Researcher: The target is glutaredoxin from Chlamydiia: MEEEHQSILVLYHKMSCPFCKKVRDYLKEIKKTIPMKDIDKDPKAKEELLHLGGKSQVPCLFIDGAPLYESDDIIEYLKEKKDILP

The starting antibody Fv is: VH: QVQLVQSGAEVKKPGASVKVSCKASGYNFLSQRLHWVRQAPGQGLEWMGYINPRFGWKKYAQNFQDRVTMTRDTSISTAYMELSRLRSDDTAVYYCARLGRGDGEEPEDYWGQGTTVTVSS VL: DIVMSQSPSSLSASVGDRVTITCKSSQSLTFGDDDINLLAWYQQKPGKSPKLLIYWASKRASGVPDRFSGSGSGTDFTLTISSLQPEDFATYYCQQSIKGYTFGQGTKLEIK

Modelled complex:
Amino acid sequence: MEEEHQSILVLYHKMSCPFCKKVRDYLKEIKKTIPMKDIDKDPKAKEELLHLGGKSQVPCLFIDGAPLYESDDIIEYLKEKKDILP
Amino acid sequence: QVQLVQSGAEVKKPGASVKVSCKASGYNFLSQRLHWVRQAPGQGLEWMGYINPRFGWKKYAQNFQDRVTMTRDTSISTAYMELSRLRSDDTAVYYCARLGRGDGEEPEDYWGQGTTVTVSS
Amino acid sequence: DIVMSQSPSSLSASVGDRVTITCKSSQSLTFGDDDINLLAWYQQKPGKSPKLLIYWASKRASGVPDRFSGSGSGTDFTLTISSLQPEDFATYYCQQSIKGYTFGQGTKLEIK
């Protein structure tokens, strides 16, 4: 029996970003949710993104604390993991 | 402080292969795509493709689909572009680059110094 | 792949002139519900790597003089240099990033 490892995911985003919307829309399409931090609403989130990700670009998916940029790569990751997302 | 440092010039015969390296420093190599772009003498820029270094995912331009292989070695933060079955019109400067689309912020583009590949009989 | 066509291929102009370069794509570059266009303009001088001037069709990159402006949407785009300076003689490329990263063939801007 193998217990599937579920990565800790956090999406850093902002509402005005169309690339962020593409990721959020994909999550809605597959009816899944992940924790999100809005860098416009939460100044601490913007600072976290800059320090941990190396730049304030969004969307950024943190996977077990490691940054992944580019909305299409984030979506590709989520496609591969959709069966284990909550 | 971002640097992309490429391997040195190559001279090849038609039918051979070339493998150009690009060592990245000053940023998290795994966090974003690395692109390859070439420019033949006196000609325009030609996008060849990209690799996602974290997962090894690739996208190749249609013109190169059958001849290009992009790989990376994550332990030394280095990307590779290999072009096979070389022809004389593959003579060009080959660049690695970080290219952005303005994903939420202004893109910051970084280009390697270029690698001259000459294909002659 | 998306084909990017620039016009003219070359252009001679004098310092102080207003210069316009056009770029046409074979497919719409409009992205998302906010109608942004994934079209960039690059400047390249001999022996140098390309330098980003404009992204999203109309946004100027940091450090780019305000005499450079971009406009257009969908498939038709322009780069305008409002008062040409000696350092602006270069080759200019448009580039799409909605499907792959295709460049136009370039426009060489020369001193008259």
């Amino acid at each position: 029996m193998e217990e599937e490892h579920q990565s800790i995911l956090v999406l850093y985003h902002k509402m005005s970003c169309p690339f962020c919307k593409k990721v959020r829309d994909y999550l809605k399409e597959i009816k899944k949710t992940i924790p999100m931090k809005d860098i416009d609403k939460d100044p601490k989130a913007k600072e976290e993104l800059l320090h941990l990700g190396g730049k304030s670009q969004v969307p950024c998916l943190f996977i077990d604390g490691a940054p992944l940029y580019e909305s299409d790569d984030i979506i590709e990751y989520l496609k591969e993991k959709k069966d284990i997302l909550p | 402080q971002v640097q992309l440092v490429q391997s040195g010039a190559e001279v090849k015969k038609p039918g051979a292969s070339v493998k150009v390296s690009c060592k990245a420093s000053g940023y998290n190599f795994l966090s974003q795509r690395l692109h390859w772009v070439r420019q033949a003498p006196g000609q325009g820029l030609e996008w060849m493709g990209y690799i996602n270094p974290r997962f090894g995912w690739k996208k190749y331009a249609q013109n190169f689909q059958d001849r290009v292989t992009m790989t990376r070695d994550t332990s030394i933060s280095t990307a590779y572009m290999e072009l096979s079955r070389l022809r004389s019109d593959d003579t060009a400067v080959y660049y690695c680059a970080r290219l952005g689309r303005g994903d939420g912020e202004e893109p910051e583009d970084y280009w390697g110094q270029g690698t001259t590949v000459t294909v002659s009989s | 792949d998306i084909v990017m066509s620039q016009s003219p291929s070359s252009l001679s102009a004098s310092v102080g002139d207003r210069v316009t370069i056009t770029c046409k794509s074979s497919q719409s570059l409009t992205f998302g519900d906010d109608d942004i266009n994934l079209l960039a303009w690059y400047q390249q001088k001999p022996g140098k790597s390309p330098k980003l001037l404009i992204y999203w069709a109309s946004k100027r990159a940091s450090g780019v003089p305000d005499r450079f402006s971009g406009s257009g949407s969908g498939t038709d785009f322009t780069l305008t240099i409002s008062s040409l300076q000696p350092e602006d003689f270069a080759t200019y490329y448009c580039q799409q990033s909605i499907k792959g990263y295709t460049f136009g063939q370039g426009t060489k801007l020369e001193i008259k």

Modeller: All the structures and binding outcomes discussed here are computed predictions, not measurements.

Researcher: I number each chain sequentially, with H: and L: for the antibody's heavy and light chains and no prefix for the target. How does H:arginine 101 to lysine with H:aspartate 103 to tyrosine fare?

Modeller: It ranks better than the start and becomes the incumbent. H:Asp103 sits near Glu70, a like charge. Tyrosine removes that charge, keeps the backbone hydrogen bond with Val58, and packs against Lys14, Cys17, Pro18 and Val58 instead of Phe19 and Gln57. H:Lys101 stays on Phe19, trading salt bridges with Glu70 and Asp72 for backbone hydrogen bonds to Gln57 and Glu70. Relief of repulsion may help, but neither mutation is tested alone.

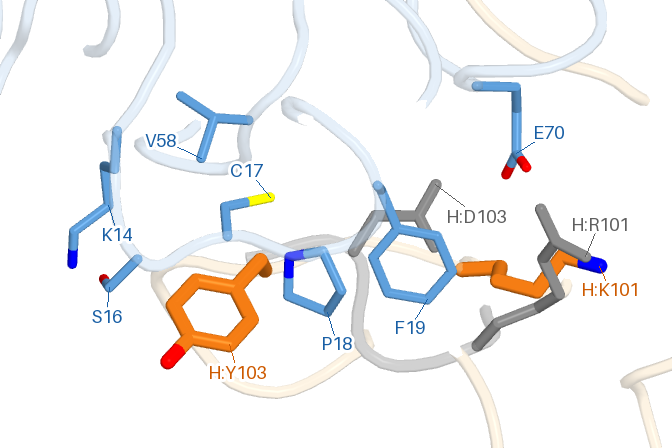
H:aspartate 103 to tyrosine and H:arginine 101 to lysine near Pro18, Phe19, Val58 and Glu70, with old side chains gray, new ones orange and target residues blue. Dashes in these pictures mark polar contacts in a single prediction; only those that persist from model to model count as bonds in the text.

Researcher: What about H:serine 31 to lysine, H:tryptophan 57 to lysine, H:glutamate 105 to phenylalanine and L:aspartate 34 to asparagine?

Modeller: That design comes out far behind the incumbent. It has no reliable predicted placement, so only the old contacts offer clues. H:Ser31 lies against Pro67 and Tyr69, and H:Trp57 spans Asp73, Glu76, Tyr77 and Glu80. H:Glu105 meets Ser56, while L:Asp34 only grazes Ser16. Losing the broad tryptophan surface is a plausible cost, though any of the four could contribute.

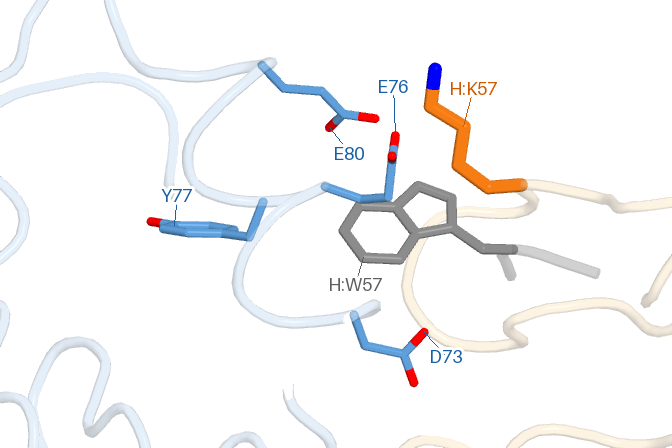
H:tryptophan 57 to lysine beside Asp73, Glu76, Tyr77 and Glu80.

Researcher: And H:tyrosine 50 to isoleucine with H:phenylalanine 55 to tyrosine?

Modeller: The pair ranks far worse. H:Phe55 rests on Leu68 and Tyr77, whereas tyrosine keeps only Tyr77. H:Arg33 loses its salt bridge to Glu70, although H:Lys101 gains one to Asp72. The added hydroxyl may suit this hydrophobic patch poorly. Neither residue at H:50 consistently touches the target, but an indirect effect remains possible.

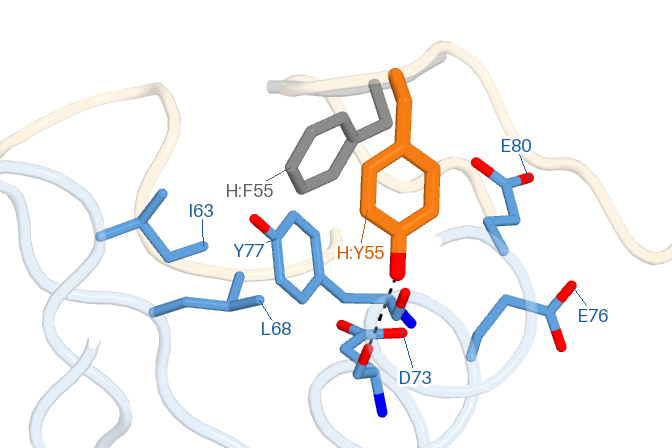
H:phenylalanine 55 to tyrosine near Ile63, Leu68 and Tyr77.

Researcher: What does H:glycine 100 to aspartate do?

Modeller: It comes out behind. Glycine hardly meets Glu70, but aspartate presses a negative charge against it. H:Arg33 also loses its Glu70 salt bridge and its packing on Asp73, and H:Lys101 leaves Phe19. In this setting the new acid has no positive partner on the target, so repulsion probably unsettles its neighbours.

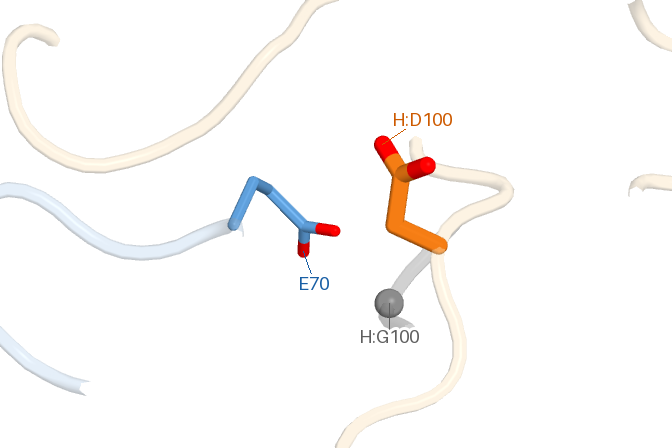
H:glycine 100 to aspartate next to Glu70.

Researcher: How about H:arginine 33 to tyrosine?

Modeller: This ranks far worse. H:Arg33 forms salt bridges with both Glu70 and Asp73, which a neutral ring cannot replace. The predicted complex is too uncertain to place the tyrosine, but this single mutation suggests that the acidic patch needs a positive partner.

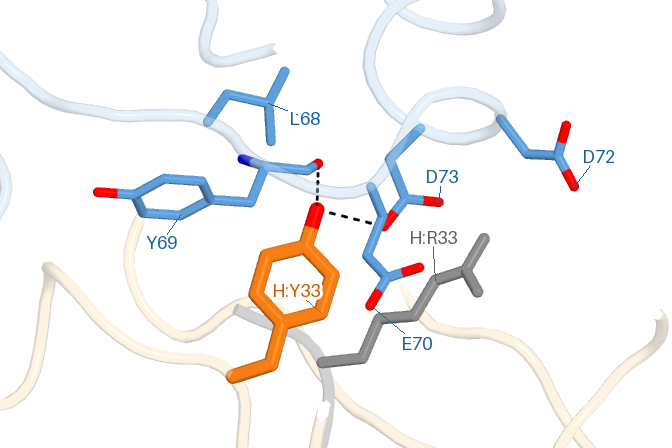
H:arginine 33 to tyrosine facing Glu70, Asp72 and Asp73.

Researcher: And H:asparagine 52 to glutamine?

Modeller: The design comes out ahead and is the new incumbent. Asparagine packs against Asp73 and hydrogen-bonds to it. Glutamine, one methylene longer, gives up that bond but keeps the packing and also reaches Leu68. The extra reach may fit better here, even at the price of a hydrogen bond.

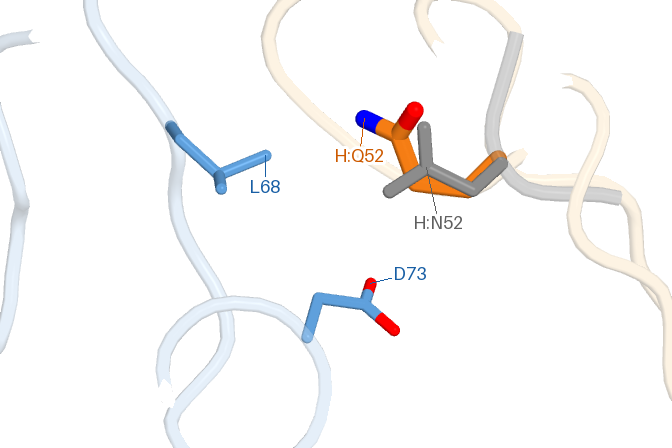
H:asparagine 52 to glutamine with Leu68 and Asp73.

Researcher: What happens with H:arginine 33 to isoleucine, L:phenylalanine 31 to histidine, L:isoleucine 36 to valine and L:leucine 38 to tyrosine?

Modeller: Together they fall far behind, with no dependable arrangement of the complex. In the incumbent, all three light-chain residues meet Phe19, with L:Phe31 and L:Ile36 also covering Pro18. This design alters that hydrophobic cluster and removes the salt bridges of H:Arg33. The arginine's loss might suffice, given the earlier tyrosine result, but it is not isolated here.

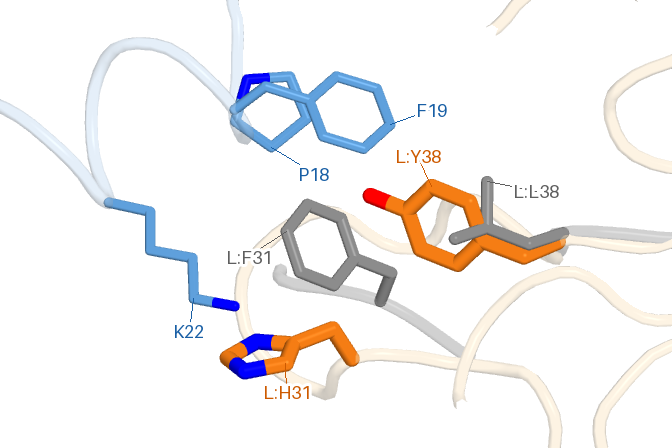
L:leucine 38 to tyrosine and L:phenylalanine 31 to histidine, overlaid on the earlier design's pose near Pro18, Phe19 and Lys22.

Researcher: How does H:tryptophan 57 to proline compare?

Modeller: It ranks far worse. Tryptophan lies along the target helix from Asp73 to Glu80 and hydrogen-bonds to Glu80, while proline makes no lasting contact. The bridge from H:Arg33 to Glu70 disappears too. Proline is probably too small to cover the helix, and its constrained backbone may distort the loop.

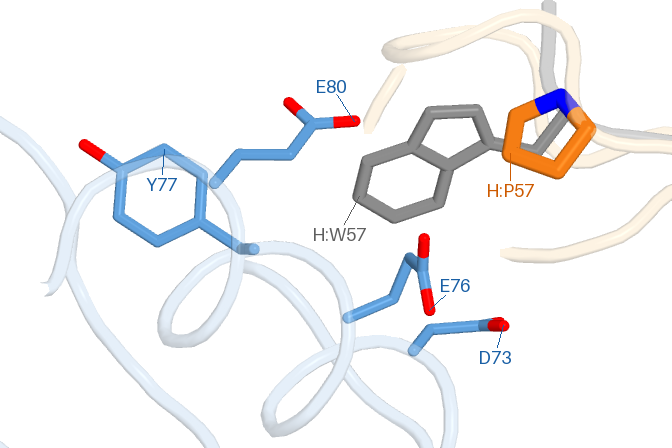
H:tryptophan 57 to proline beside Asp73, Glu76, Tyr77 and Glu80.

Researcher: What about L:leucine 38 to tyrosine by itself?

Modeller: The prediction puts it behind. Both side chains touch Phe19, but with tyrosine present L:Ile36 loses contact with Pro18. The larger, more polar ring may disturb the fit of the hydrophobic cluster.

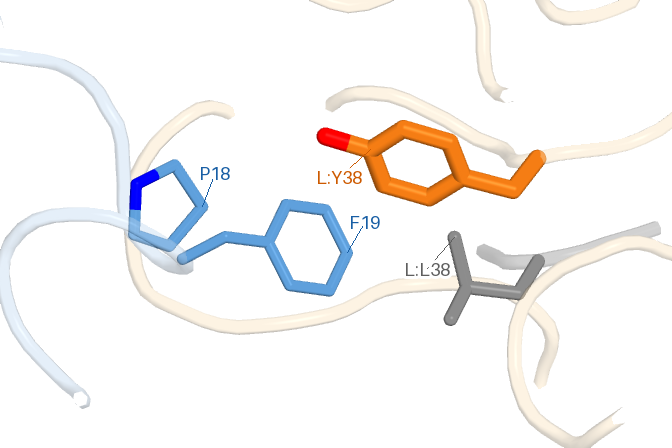
L:leucine 38 to tyrosine near Pro18 and Phe19.

Researcher: And L:aspartate 35 to isoleucine?

Modeller: It ranks about level, so the incumbent stays. Neither residue engages the target consistently, which probably explains why exchanging a charge for a hydrophobic group matters so little.

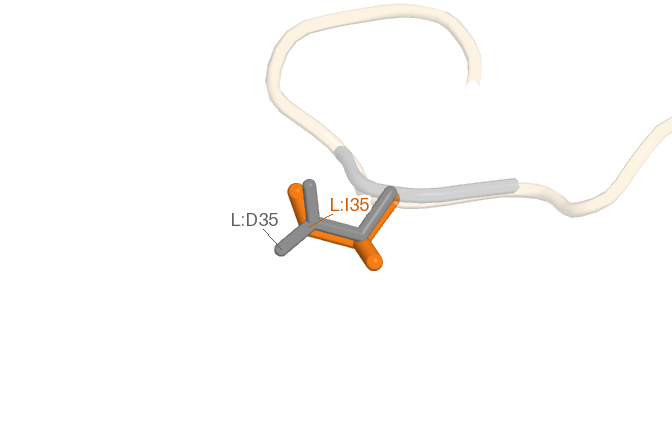
L:aspartate 35 to isoleucine, with no target residue near enough to show.

Researcher: What comes of H:serine 31 to leucine with H:glycine 102 to arginine?

Modeller: That design ranks far worse. Leucine retains serine's packing on Pro67 and Tyr69 but loses the backbone hydrogen bond with Tyr69. Where glycine only brushes the target, H:Arg102 hydrogen-bonds to Gln57 but brings positive charge near Lys55, and H:Gln32 loses its bond to that lysine. Lost backbone pairing, repulsion or both could be responsible.

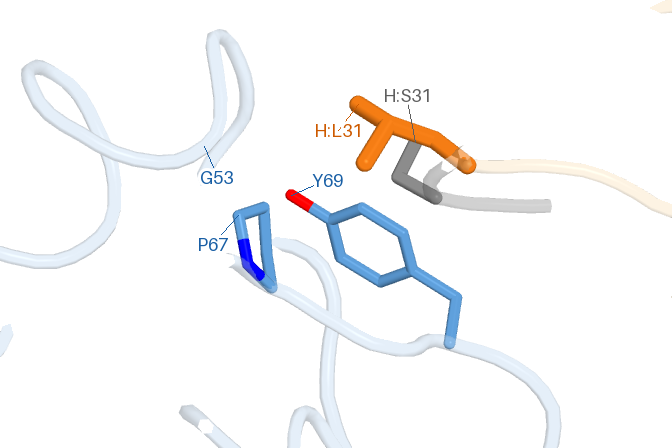
H:serine 31 to leucine by Gly53, Pro67 and Tyr69.

Researcher: How about H:tyrosine 103 to glutamine?

Modeller: The ranking is essentially unchanged, and tyrosine stays. Glutamine exchanges the ring's packing for contacts with Phe19, Gln57 and Glu70, hydrogen-bonding to Glu70 and the Ser71 backbone. Both residues are neutral and keep the backbone bond with Val58, which may matter more than their shape.

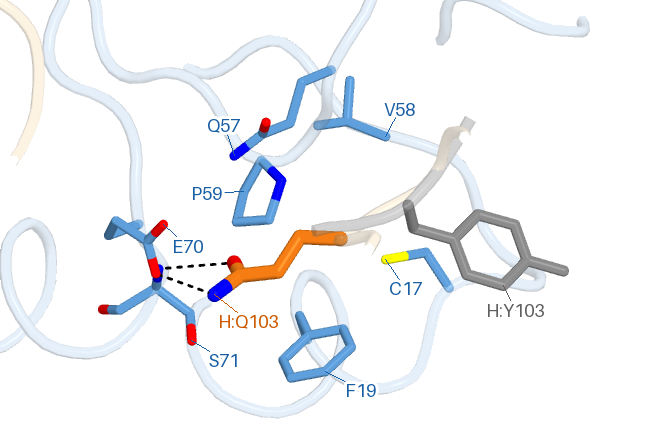
H:tyrosine 103 to glutamine among Phe19, Gln57, Val58, Glu70 and Ser71.

Researcher: And H:arginine 54 to methionine?

Modeller: It comes out roughly even and is not kept. Arginine leans on Ile63, and methionine on Leu68. A long side chain reaching this hydrophobic patch seems adequate with or without a charge.

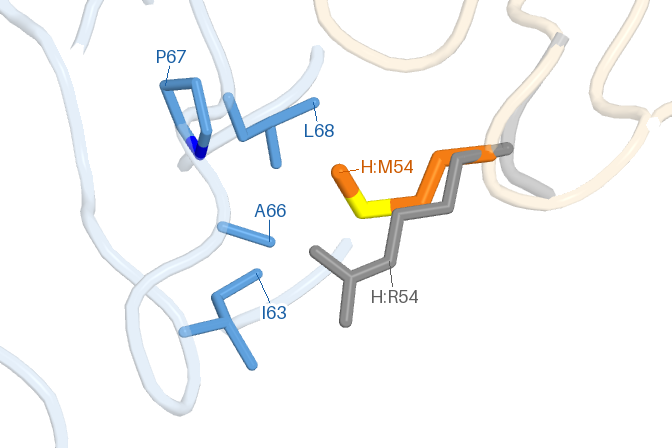
H:arginine 54 to methionine near Ile63 and Leu68.

Researcher: What does L:isoleucine 36 to leucine change?

Modeller: The design ranks about the same, leaving the incumbent in place. Isoleucine touches Pro18 and Phe19, while leucine here touches only Phe19. The cluster appears to tolerate different branching at this position.

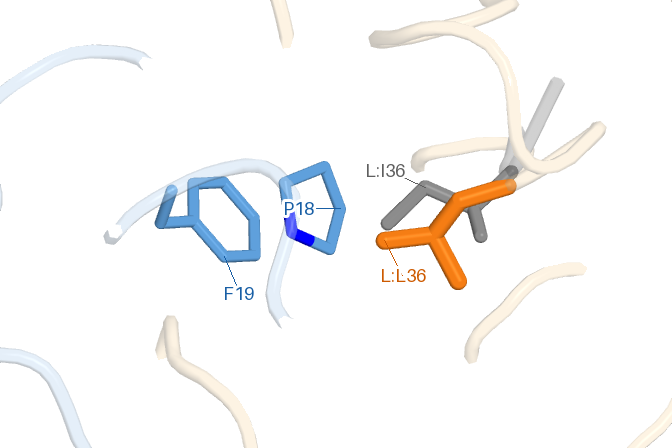
L:isoleucine 36 to leucine beside Pro18 and Phe19.

Researcher: What about H:glutamine 32 to leucine, H:glycine 100 to aspartate, H:glycine 104 to proline and L:isoleucine 36 to leucine?

Modeller: This combination comes out ahead, and all four mutations enter the incumbent. H:Leu32 gives up glutamine's hydrogen bond to Lys55 and settles against Tyr69. H:Asp100, though still near Glu70, now forms a salt bridge with Lys55. H:Pro104 rests on Gln57, where glycine only skims Lys14 and Ser56, and H:Glu105 gains a backbone hydrogen bond with Ser56. L:Leu36 covers Pro18 and Phe19.

The same aspartate ranks worse alone on an earlier incumbent, so context seems to matter. Perhaps H:Leu32 frees Lys55 while proline shapes the loop, but no single mutation can take the credit.

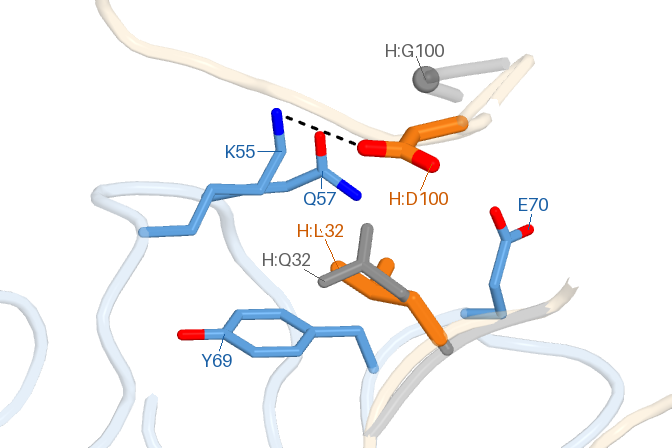
H:glycine 100 to aspartate and H:glutamine 32 to leucine with Lys55, Gln57, Tyr69 and Glu70.

Researcher: How do H:leucine 32 to aspartate, H:phenylalanine 55 to histidine, H:glycine 102 to alanine and H:tyrosine 103 to alanine fare?

Modeller: They rank worse. H:Asp32 trades Tyr69 for a salt bridge with Lys55, and H:Ala102 meets Phe19. However, H:His55 loses Leu68, and H:Ala103 loses both the ring's packing and the Val58 backbone bond. The bridge from H:Arg33 to Glu70 also goes. These losses probably outweigh the gains, though their shares are unknown.

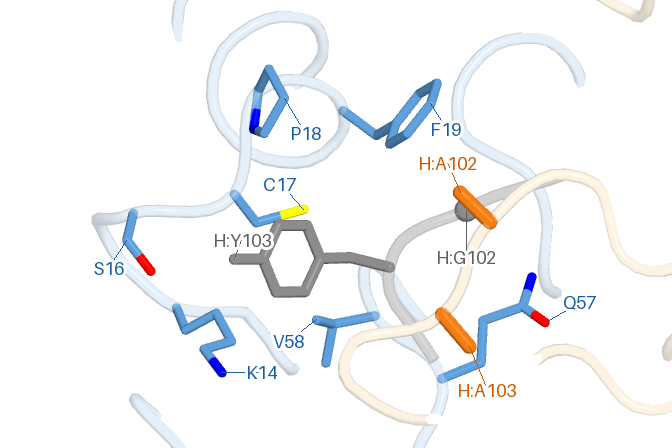
H:tyrosine 103 to alanine and H:glycine 102 to alanine near Pro18, Phe19, Gln57 and Val58.

Researcher: And L:aspartate 35 to glutamate with L:leucine 36 to isoleucine?

Modeller: It is close to a tie, so neither is carried forward. L:35 still has no stable target contact, and L:Ile36 keeps Pro18 while leaving Phe19. Both positions again look tolerant.

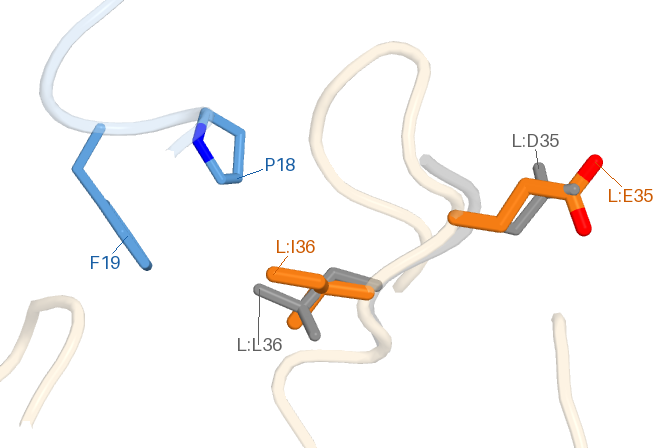
L:leucine 36 to isoleucine and L:aspartate 35 to glutamate, shown with Pro18 and Phe19.

Researcher: What about H:phenylalanine 55 to tryptophan with H:aspartate 100 to tyrosine?

Modeller: The pair comes out behind. Tryptophan adds Ile63 to the contacts with Leu68 and Tyr77, but nearby H:Trp57 loses its packing on Glu80. H:Tyr100 forfeits the Lys55 salt bridge and finds no steady partner. The cost could lie in that lost bridge or in crowding by the larger ring at H:55.

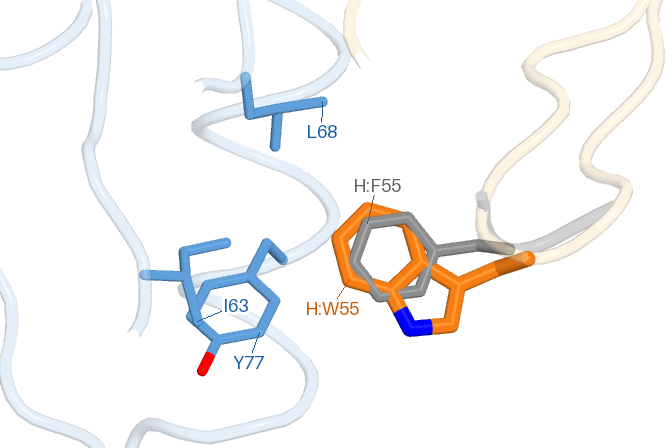
H:phenylalanine 55 to tryptophan against Ile63, Leu68 and Tyr77.

Researcher: Which design ranks best overall?

Modeller: The incumbent carrying H:Leu32, H:Gln52, H:Asp100, H:Lys101, H:Tyr103, H:Pro104 and L:Leu36. It ranks far better than the start, and its interface is predicted with confidence. Its sequence is: VH: QVQLVQSGAEVKKPGASVKVSCKASGYNFLSLRLHWVRQAPGQGLEWMGYIQPRFGWKKYAQNFQDRVTMTRDTSISTAYMELSRLRSDDTAVYYCARLDKGYPEEPEDYWGQGTTVTVSS VL: DIVMSQSPSSLSASVGDRVTITCKSSQSLTFGDDDLNLLAWYQQKPGKSPKLLIYWASKRASGVPDRFSGSGSGTDFTLTISSLQPEDFATYYCQQSIKGYTFGQGTKLEIK

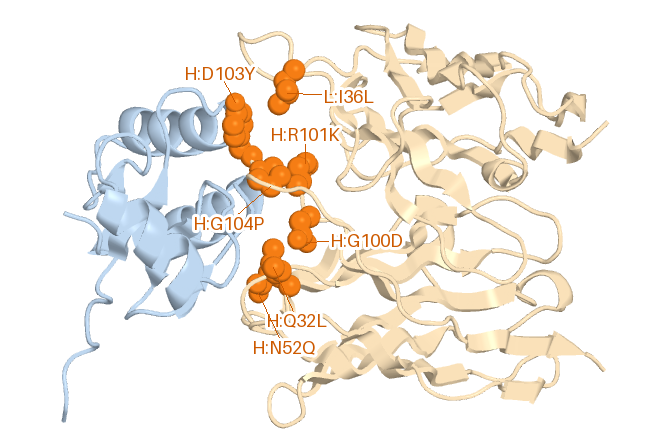
The whole final complex, with the target pale blue, the binder pale orange and side chains that differ from the start as orange spheres.

Researcher: What does this target want from a binder?

Modeller: The predictions most clearly favor arginine at H:33, bridging Glu70 and Asp73, and tryptophan at H:57, covering the helix around Tyr77. Replacing either alone ranks far worse. They also favor glutamine at H:52 and a hydrophobic cluster around Pro18 and Phe19, with L:Phe31, leucine at L:38 and either leucine or isoleucine at L:36.

At H:103 they favor a neutral residue that keeps the Val58 backbone bond, such as tyrosine or glutamine. With less certainty, because the mutations come in groups, they favor serine at H:31 and leucine at H:32 against Tyr69, phenylalanine at H:55 on Leu68 and Tyr77, and a loop carrying H:Asp100, H:Lys101 and H:Pro104. H:54 and L:35 tolerate the substitutions tried.

The predictions argue against an acid near Glu70 without a partner such as Lys55, against tyrosine at L:38, and possibly against added positive charge beside Lys55. New contacts do not appear to repay breaking the bridge from H:Arg33 to Glu70 or the backbone bonds with Tyr69 and Val58.